# Shaping a helical minibinder against the ribonuclease VapC

The target is the ribonuclease VapC from Pseudomonadota: MSAVATVPNLPTGRRYLLDTNIVSHVIRAKDASLLARVAQTPMGRIAISSVSLAELEYGWQRAGRPPGLRLRIDAFVQRVDVLVWNDDVARCHGEVRAAWEARGVSLADLDMMIAAHAVAMDCILVSRDQAFGHVPDRLVLEVW

The starting design is a 65-residue minibinder: DDDWLKLILFLAVIEAYDSEDEEELEELYDNVQELFERAPPGDPDIAEVFEDILEHIRERLERRR

The two are predicted to dock like this:
């Protein structure tokens, strides 16, 4: 039988976009139920926004560049997709942010950019921040 | 999934070496133990790494007492 093997790193469904706080818990090895849920998800289906990477890099610098945290960020980032916040995402961000704010949604600027990134890339946003639960449509949210 | 477990175990080892706080090490031990229970590895070599990490953390905790 000659079956074409599926490449293990290619996504086979909607990808999960982890918000910055979720990533922080994973790199600190915190919260066993979160870690187990991540471990049960194929690695090719996990992504982060370049906005989250920017937040992690800032946090590392602000903490005084701890070598252990450096190793953990690098190890994580090397194994997941870091999605570029590009001009297509920017156009989507303008559209969804205006619509959501007109309906009373209040999110910090970077969280708004991450939510728009999830919409633009057809990802499921993974977050525990209740503020995302107030987003009325287009954002698919899971709490892990 | 076993690839995630390898990454998480690597992260846990670094945390164990960085931690100077008994409470942080106790929390790390509990997290690693619970992760092993919730998402047992398919590869017995990875299961052995779980046991080694748990033993290492326990030894660190015993020496502080």
């Amino acid at each position: 039988m000659s079956a074409v093997a599926t490449v293990p790193n290619l996504p086979t469904g909607r990808r999960y976009l982890l918000d910055t706080n979720i990533v922080s818990h994973v790199i600190r090895a915190k919260d066993a139920s979160l870690l187990a849920r991540v471990a049960q998800t194929p690695m090719g289906r996990i992504a982060i926004s370049s906005v989250s990477l920017a937040e992690l890099e800032y946090g590392w610098q602000r903490a005084g560049r701890p070598p252990g945290l450096r190793l953990r960020i690098d190890a994580f980032v090397q194994r997941v997709d870091v999605l570029v916040w590009n001009d297509d995402v920017a156009r989507c961000h303008g559209e969804v942010r205006a619509a959501w704010e007109a309906r009373g949604v209040s999110l910090a600027d970077l969280d708004m950019m991450i939510a728009a990134h999830a919409v633009a890339m057809d990802c499921i946003l993974v977050s525990r921040d209740q503020a995302f639960g107030h987003v009325p449509d287009r954002l698919v949210l899971e709490v892990w | 999934d076993d690839d995630w477990l390898k990454l998480i175990l690597f992260l846990a080892v670094i945390e164990a070496y960085d931690s100077e706080d008994e409470e942080e090490l106790e929390e790390l031990y509990d997290n690693v133990q619970e992760l092993f229970e919730r998402a047992p590895p398919g590869d017995p070599d990875i299961a052995e790494v779980f046991e080694d990490i748990l033993e290492h953390i326990r030894e660190r905790l015993e020496r502080r007492r």

The site is a largely helical surface of the target. Its nonpolar residues include V26, L35, V38, A39, M43, A75 and F76, with the positively charged R72 and R79 alongside and a loop around A29 and D31 at one edge. The binder's first helix lies across this surface, where binder E15 and D18 form salt bridges with target R72. Its second helix meets target A32, S33, L35 and A36.

All structures and effects on binding described here come from computer prediction, not from laboratory measurement. Each step mutates the running best, initially the starting design, and is compared with it.

## 1. F10H

F10H, in the binder's first helix, is predicted to be tolerated, ranking about level with the start. The phenylalanine rests against target A75, whereas the smaller, more polar histidine only grazes it. This contact seems to contribute little here. The running best is unchanged.

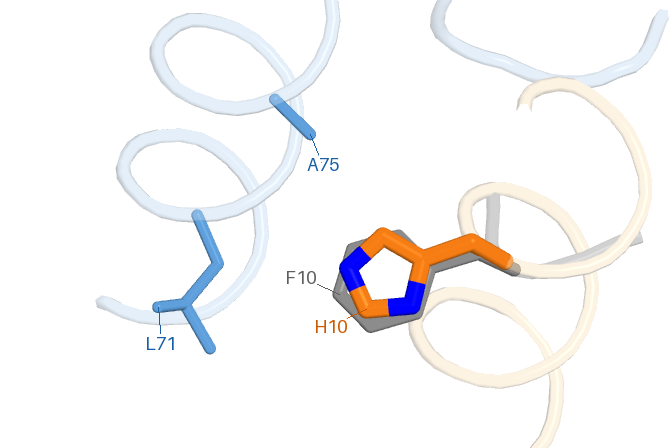
F10H beside target L71 and A75, with the old side chain in gray, the new one in orange and target residues in blue. Each close-up shows one of several predicted models, with close polar atoms joined by dashes; the text follows the consensus of the predictions, so the two can differ.

## 2. L7T

L7T, also in the first helix, is expected to leave affinity about the same and is not kept. Leucine lies against target A75, F76 and R79. Threonine retains only R79 but adds a hydrogen bond to it, while binder I8 picks up target V38 and A39. These gains may offset the lost nonpolar contact.

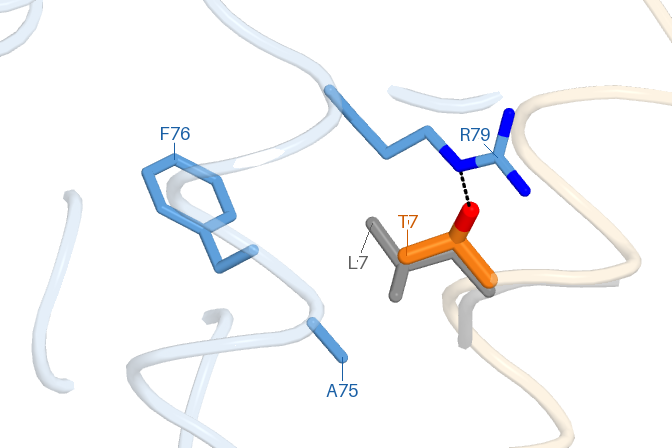
L7T with target A75, F76 and R79.

## 3. L7W

L7W is predicted to be severely damaging and is discarded. The model finds no reliable bound arrangement, so there are no new contacts to inspect. Since leucine and threonine both fit, a reasonable inference is that the space beside target A75, F76 and R79 cannot take a bulky indole ring.

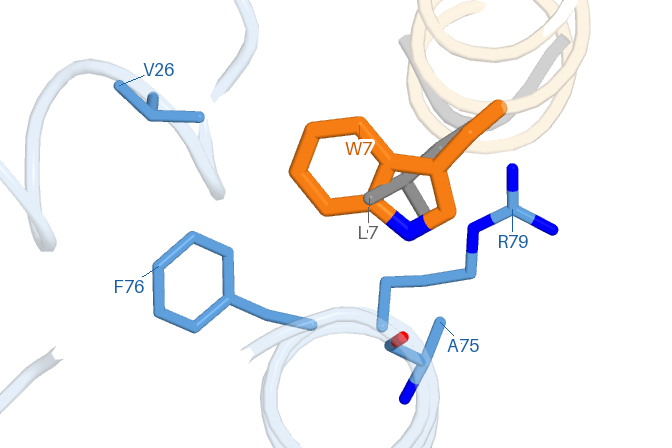
L7W with target V26, A75, F76 and R79.

## 4. N31E

N31E, in the second helix, is expected to reduce affinity and is dropped. Asparagine hydrogen-bonds to the backbone of target A29. Glutamate instead contacts target D31 and bonds to the backbone of D31 and A32. New hydrogen bonds need not be a net gain, and these may come at the price of placing a negative charge beside an aspartate.

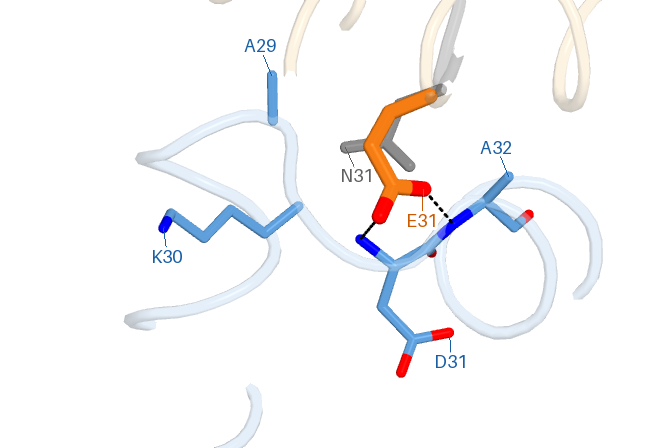
N31E with target A29, K30, D31 and A32.

## 5. W4P

W4P, near the start of the first helix, is favored by the calculation and becomes the running best. Tryptophan touches target V38, A39, M43, I46, F76 and V80 and hydrogen-bonds to the T41 backbone. Proline keeps just A39 and M43, while binder I8 gains target V38.

The smaller footprint does not explain the improvement. Proline often suits the first turn of a helix, where its missing amide hydrogen costs little, so it may steady this end of the binder.

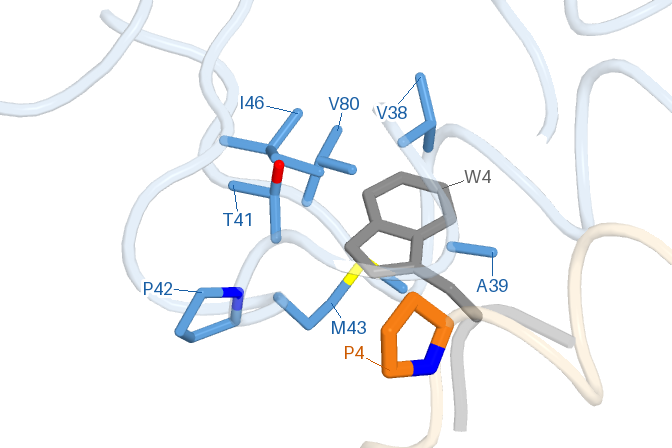
W4P with target V38, A39, T41, M43, I46 and V80.

## 6. L7I, E34M and R38A

Together, L7I, E34M and R38A rank far worse and are not kept. In the first helix, isoleucine holds target R79 but loses leucine's contacts with M43, A75 and F76. In the second, methionine touches target A32 just as glutamate does. Alanine gives up arginine's packing on target S33 and A36 and its backbone hydrogen bond with Q40. Both helices lose contact, so no single mutation can be blamed.

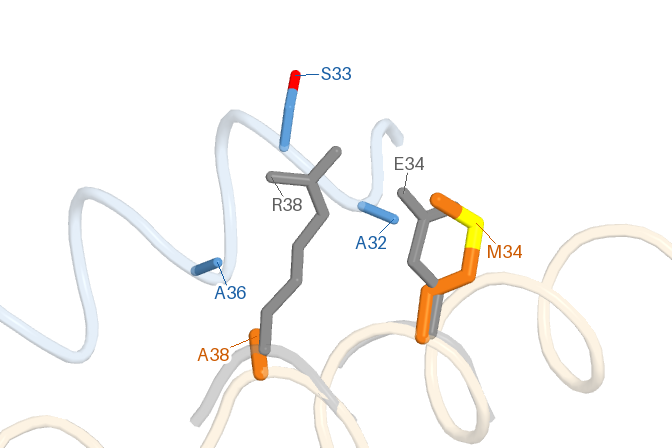
R38A and E34M with target A32, S33 and A36.

## 7. L35V

L35V, in the second helix, is predicted to diminish binding, so leucine stays. Both side chains touch target L35 and A36, though with valine present binder R38 loses target S33. Valine is shorter and branches close to the backbone, so it may fill the space less well and support the helix less effectively.

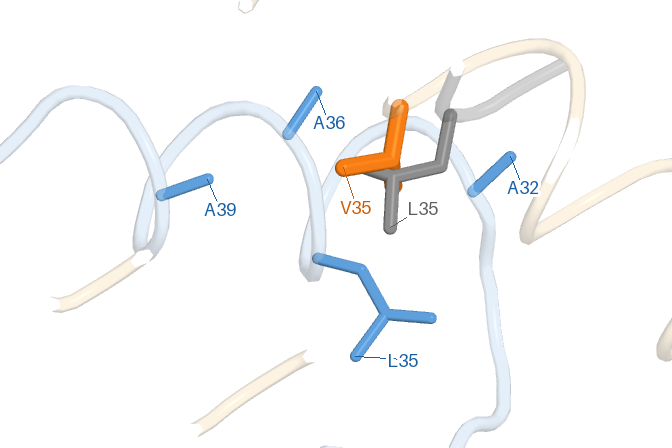
Binder L35V with target A32, L35, A36 and A39.

## 8. N31M

N31M is disfavored by the calculation and set aside. Methionine trades the hydrogen bond to the target A29 backbone for packing against A29, A32 and L35. Like glutamate, it is longer and more flexible than asparagine, which may be a poor match for this edge of the site.

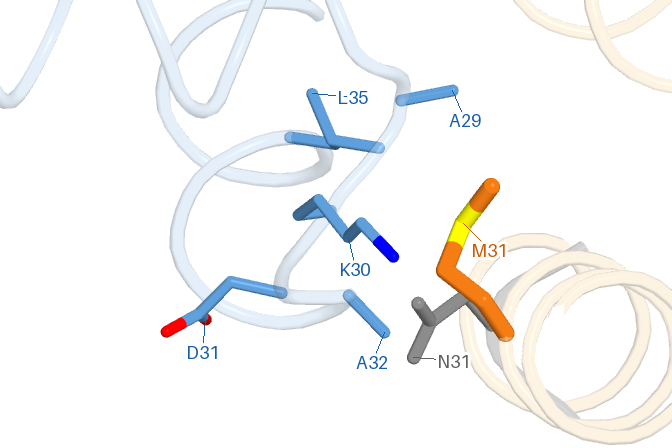
N31M with target A29, D31, A32 and L35.

## 9. L11A

L11A, in the middle of the first helix, is predicted to be tolerated, with no real gain, and is not adopted. Leucine touches target V26 and R72, and alanine touches I27 and R72. Contacts also shift around binder P4. That so much side chain can go suggests leucine makes limited use of this spot.

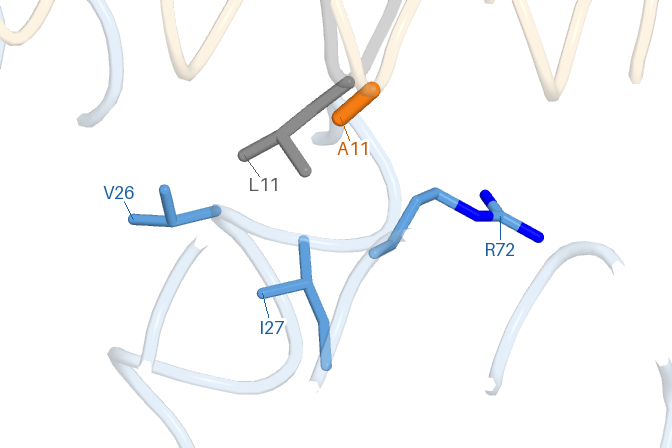
L11A with target V26, I27 and R72.

## 10. L11F

L11F is expected to enhance affinity and joins W4P in the running best. Phenylalanine keeps leucine's contacts with target V26 and R72 and extends to I27 and F76, while binder F10 gains target L71. The ring probably fills a nonpolar hollow that alanine and leucine both leave partly empty. A position that is indifferent to shrinking can still reward growth.

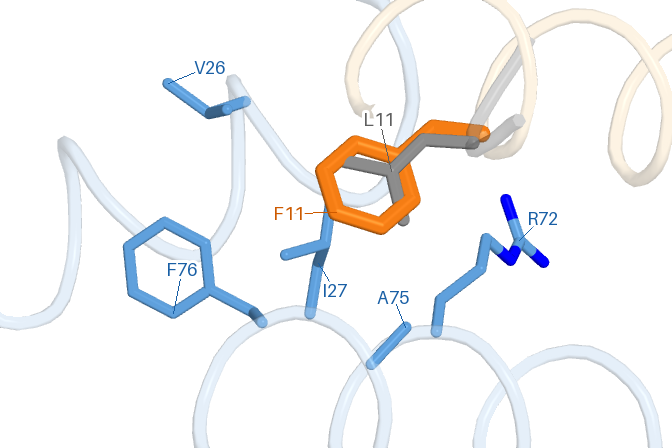
L11F with target V26, I27, R72, A75 and F76.

## 11. L7W, F11Q and N31G

The combination of L7W, F11Q and N31G is predicted to be very damaging and is rejected. No dependable complex emerges. Glutamine replaces the ring that meets target V26, I27 and F76, and glycine removes the side chain that bonds to target A29. L7W alone has the same result in step 3 and may be sufficient here, so little can be learned about the other two.

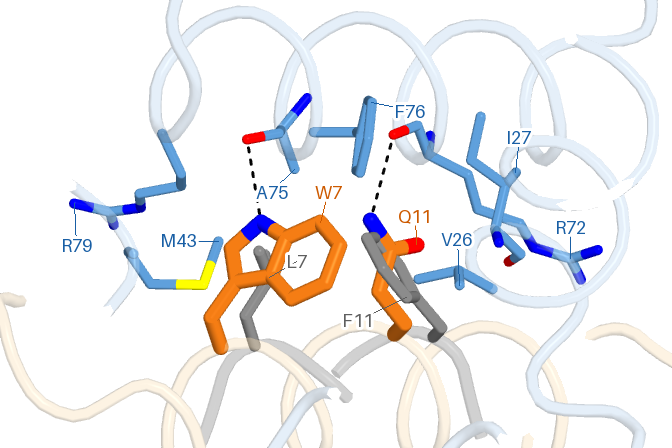
L7W and F11Q with target V26, I27, M43, R72, F76 and R79.

## 12. A12L

A12L, in the first helix, is expected to reduce affinity sharply, and alanine is retained. Alanine scarcely reaches target A29, whereas leucine presses against it, and binder N31 gains target A32. Added contact alone does not account for the loss. The larger side chain may crowd the target loop or the binder's own helices.

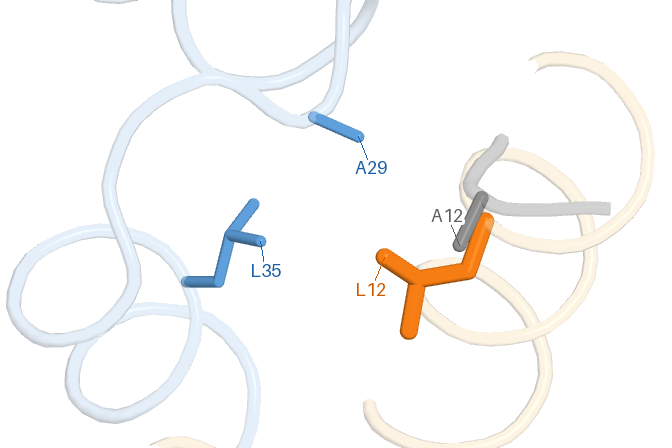
A12L with target A29 and L35.

## 13. P4Q, L5V and F10Y

P4Q, L5V and F10Y, all in the first helix, rank much worse as a group and are dropped. Glutamine keeps target A39 and M43 and adds a hydrogen bond to the T41 backbone. Valine nearly loses leucine's contact with target A39, and tyrosine keeps A75 but not L71. Binder L7 also parts from target M43. Thinner packing or the loss of proline could be responsible, but the effects cannot be separated.

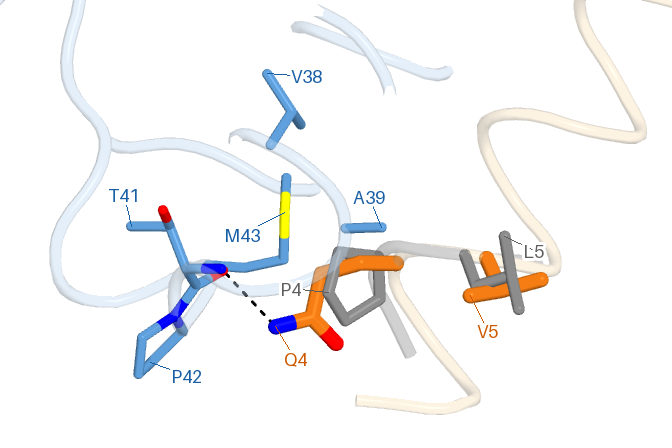
P4Q and L5V with target V38, A39, T41 and M43.

## 14. F10H, E34R and L35V

F10H with E34R and L35V is strongly disfavored by the calculation, leaving the running best in place. Histidine only brushes target L71 and A75, arginine keeps glutamate's contact with target A32, and valine holds target L35 but loses A36. Binder L5, L7 and I14 also shed contacts. L35V is a plausible contributor given step 7, though the charge reversal is untested alone and F10H may matter more in this background.

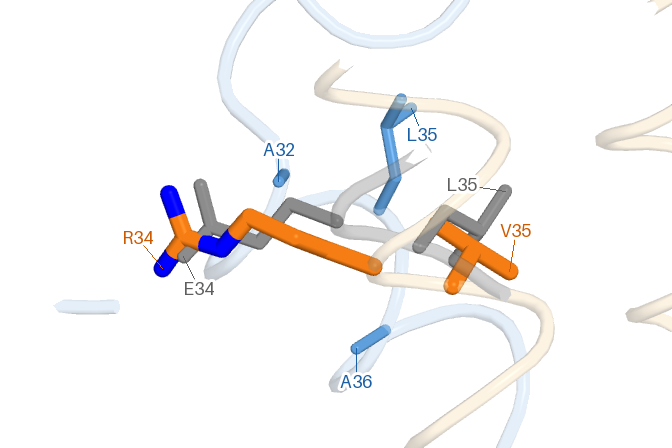
Binder L35V and E34R with target A32, L35 and A36.

## 15. L28I

L28I, in the second helix, is predicted to diminish binding and is not kept. Leucine makes only glancing contact with target A29, and isoleucine has no consistent target partner. Binder F10 and E15 gain target R72 and R28, respectively, so the contacts offer no clear explanation. The altered branching may affect packing within the binder.

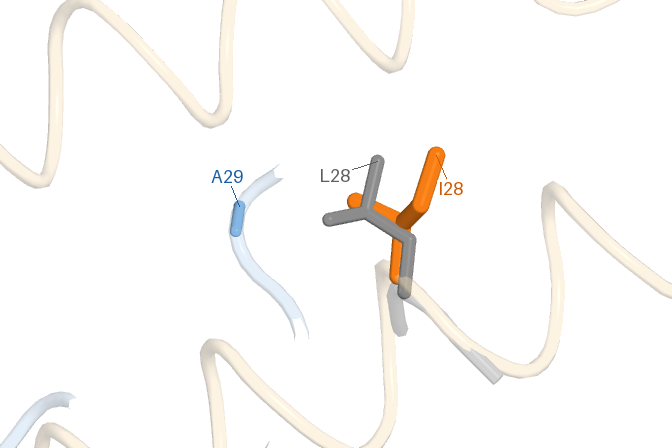
L28I with target A29.

## 16. I14L, N31V and R38L

I14L, N31V and R38L together are predicted to boost binding, and all three enter the running best. In the first helix, L14 keeps target R72 but gives up isoleucine's contacts with G68 and L71. In the second, V31 exchanges the hydrogen bond to target A29 for packing on A32. L38 retains arginine's contacts with target S33 and A36, adds A32 and makes a backbone hydrogen bond with Q40.

Compact nonpolar side chains plausibly suit the small alanines of this target helix, and valine lacks the length of the glutamate and methionine tried at position 31. The credit nevertheless belongs to the set.

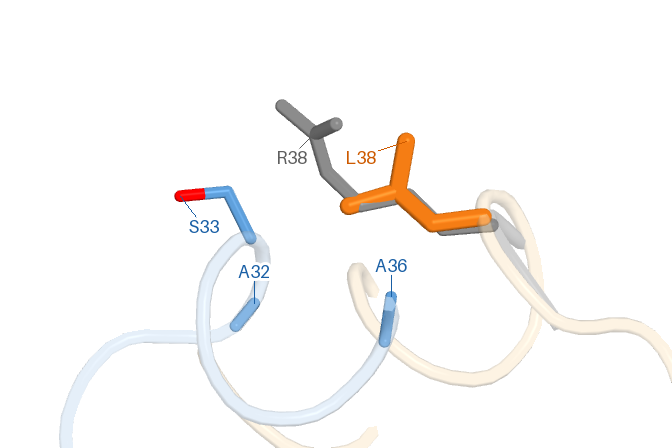
R38L with target A32, S33 and A36.

## 17. I8V

I8V, in the first helix, is expected to have little effect on affinity, and isoleucine stays. Valine, one carbon smaller, preserves the contacts with target L35 and V38 and loses A39. The retained nonpolar packing appears to be enough.

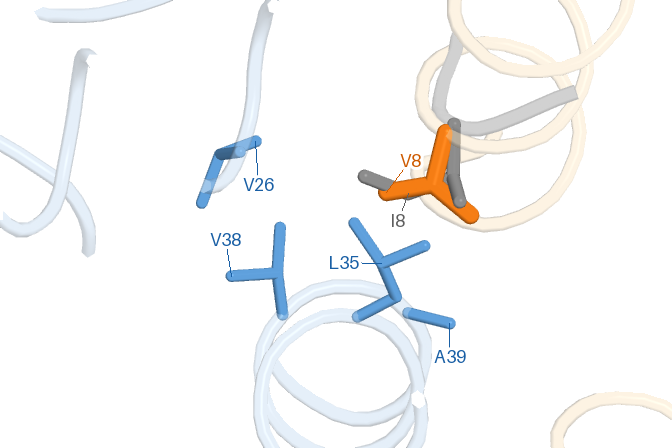
I8V with target V26, L35, V38 and A39.

## 18. P4G, F11Y and L35V

P4G, F11Y and L35V rank worse in combination and are not adopted. Glycine loses target A39 and only skims M43. Tyrosine keeps target V26, I27 and R72 and gains A29 and a hydrogen bond to the R72 backbone, but loses F76. Valine keeps target L35 and swaps A36 for A32. Because L35V is already unfavorable alone, the result does not establish that either other mutation is harmful.

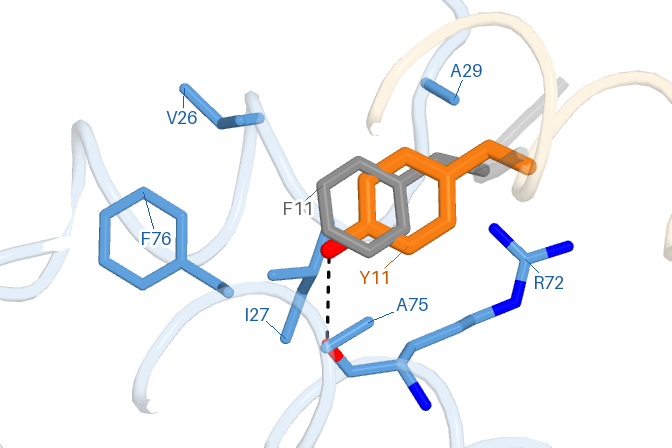
F11Y with target V26, I27, A29, R72 and F76.

## The resulting design

The overall best is the design from step 16, carrying W4P, L11F, I14L, N31V and R38L. It ranks far better than the start, and its interface is predicted with confidence.

Its sequence is: DDDPLKLILFFAVLEAYDSEDEEELEELYDVVQELFELAPPGDPDIAEVFEDILEHIRERLERRR

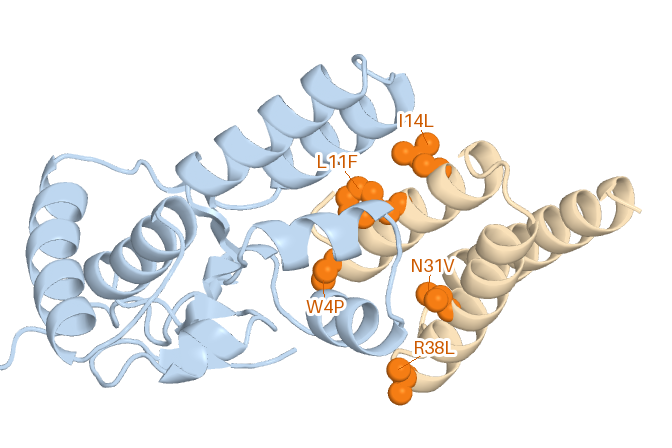
The final complex, with the target in pale blue, the binder in pale orange and the side chains that differ from the start as orange spheres.

## What this target wants from a binder

The predictions favor a first helix with a nonpolar face of well-matched side chains. Phenylalanine at binder position 11 reaches target V26, I27, R72 and F76, and a medium aliphatic residue at 8 covers target L35 and V38. Proline is preferred over tryptophan at 4, beside target A39 and M43. Position 7, near target A75 and R79, accepts leucine or threonine, while 10 shows some tolerance for histidine. Binder E15 and D18 supply salt bridges to target R72, although no step tests their importance.

On the second helix, the predictions favor leucine at binder position 35, against target L35 and A36. Valine at 31 and leucine at 38 cover the surface around target A32, with support only as a set that includes leucine at 14.

The calculations argue against tryptophan at binder position 7, enlarging A12 to leucine, long glutamate or methionine side chains at 31, and replacing leucine with the β-branched isoleucine at 28 or valine at 35. Across this site, the size and shape of a side chain appear to matter more to predicted binding than simply adding contacts or hydrogen bonds.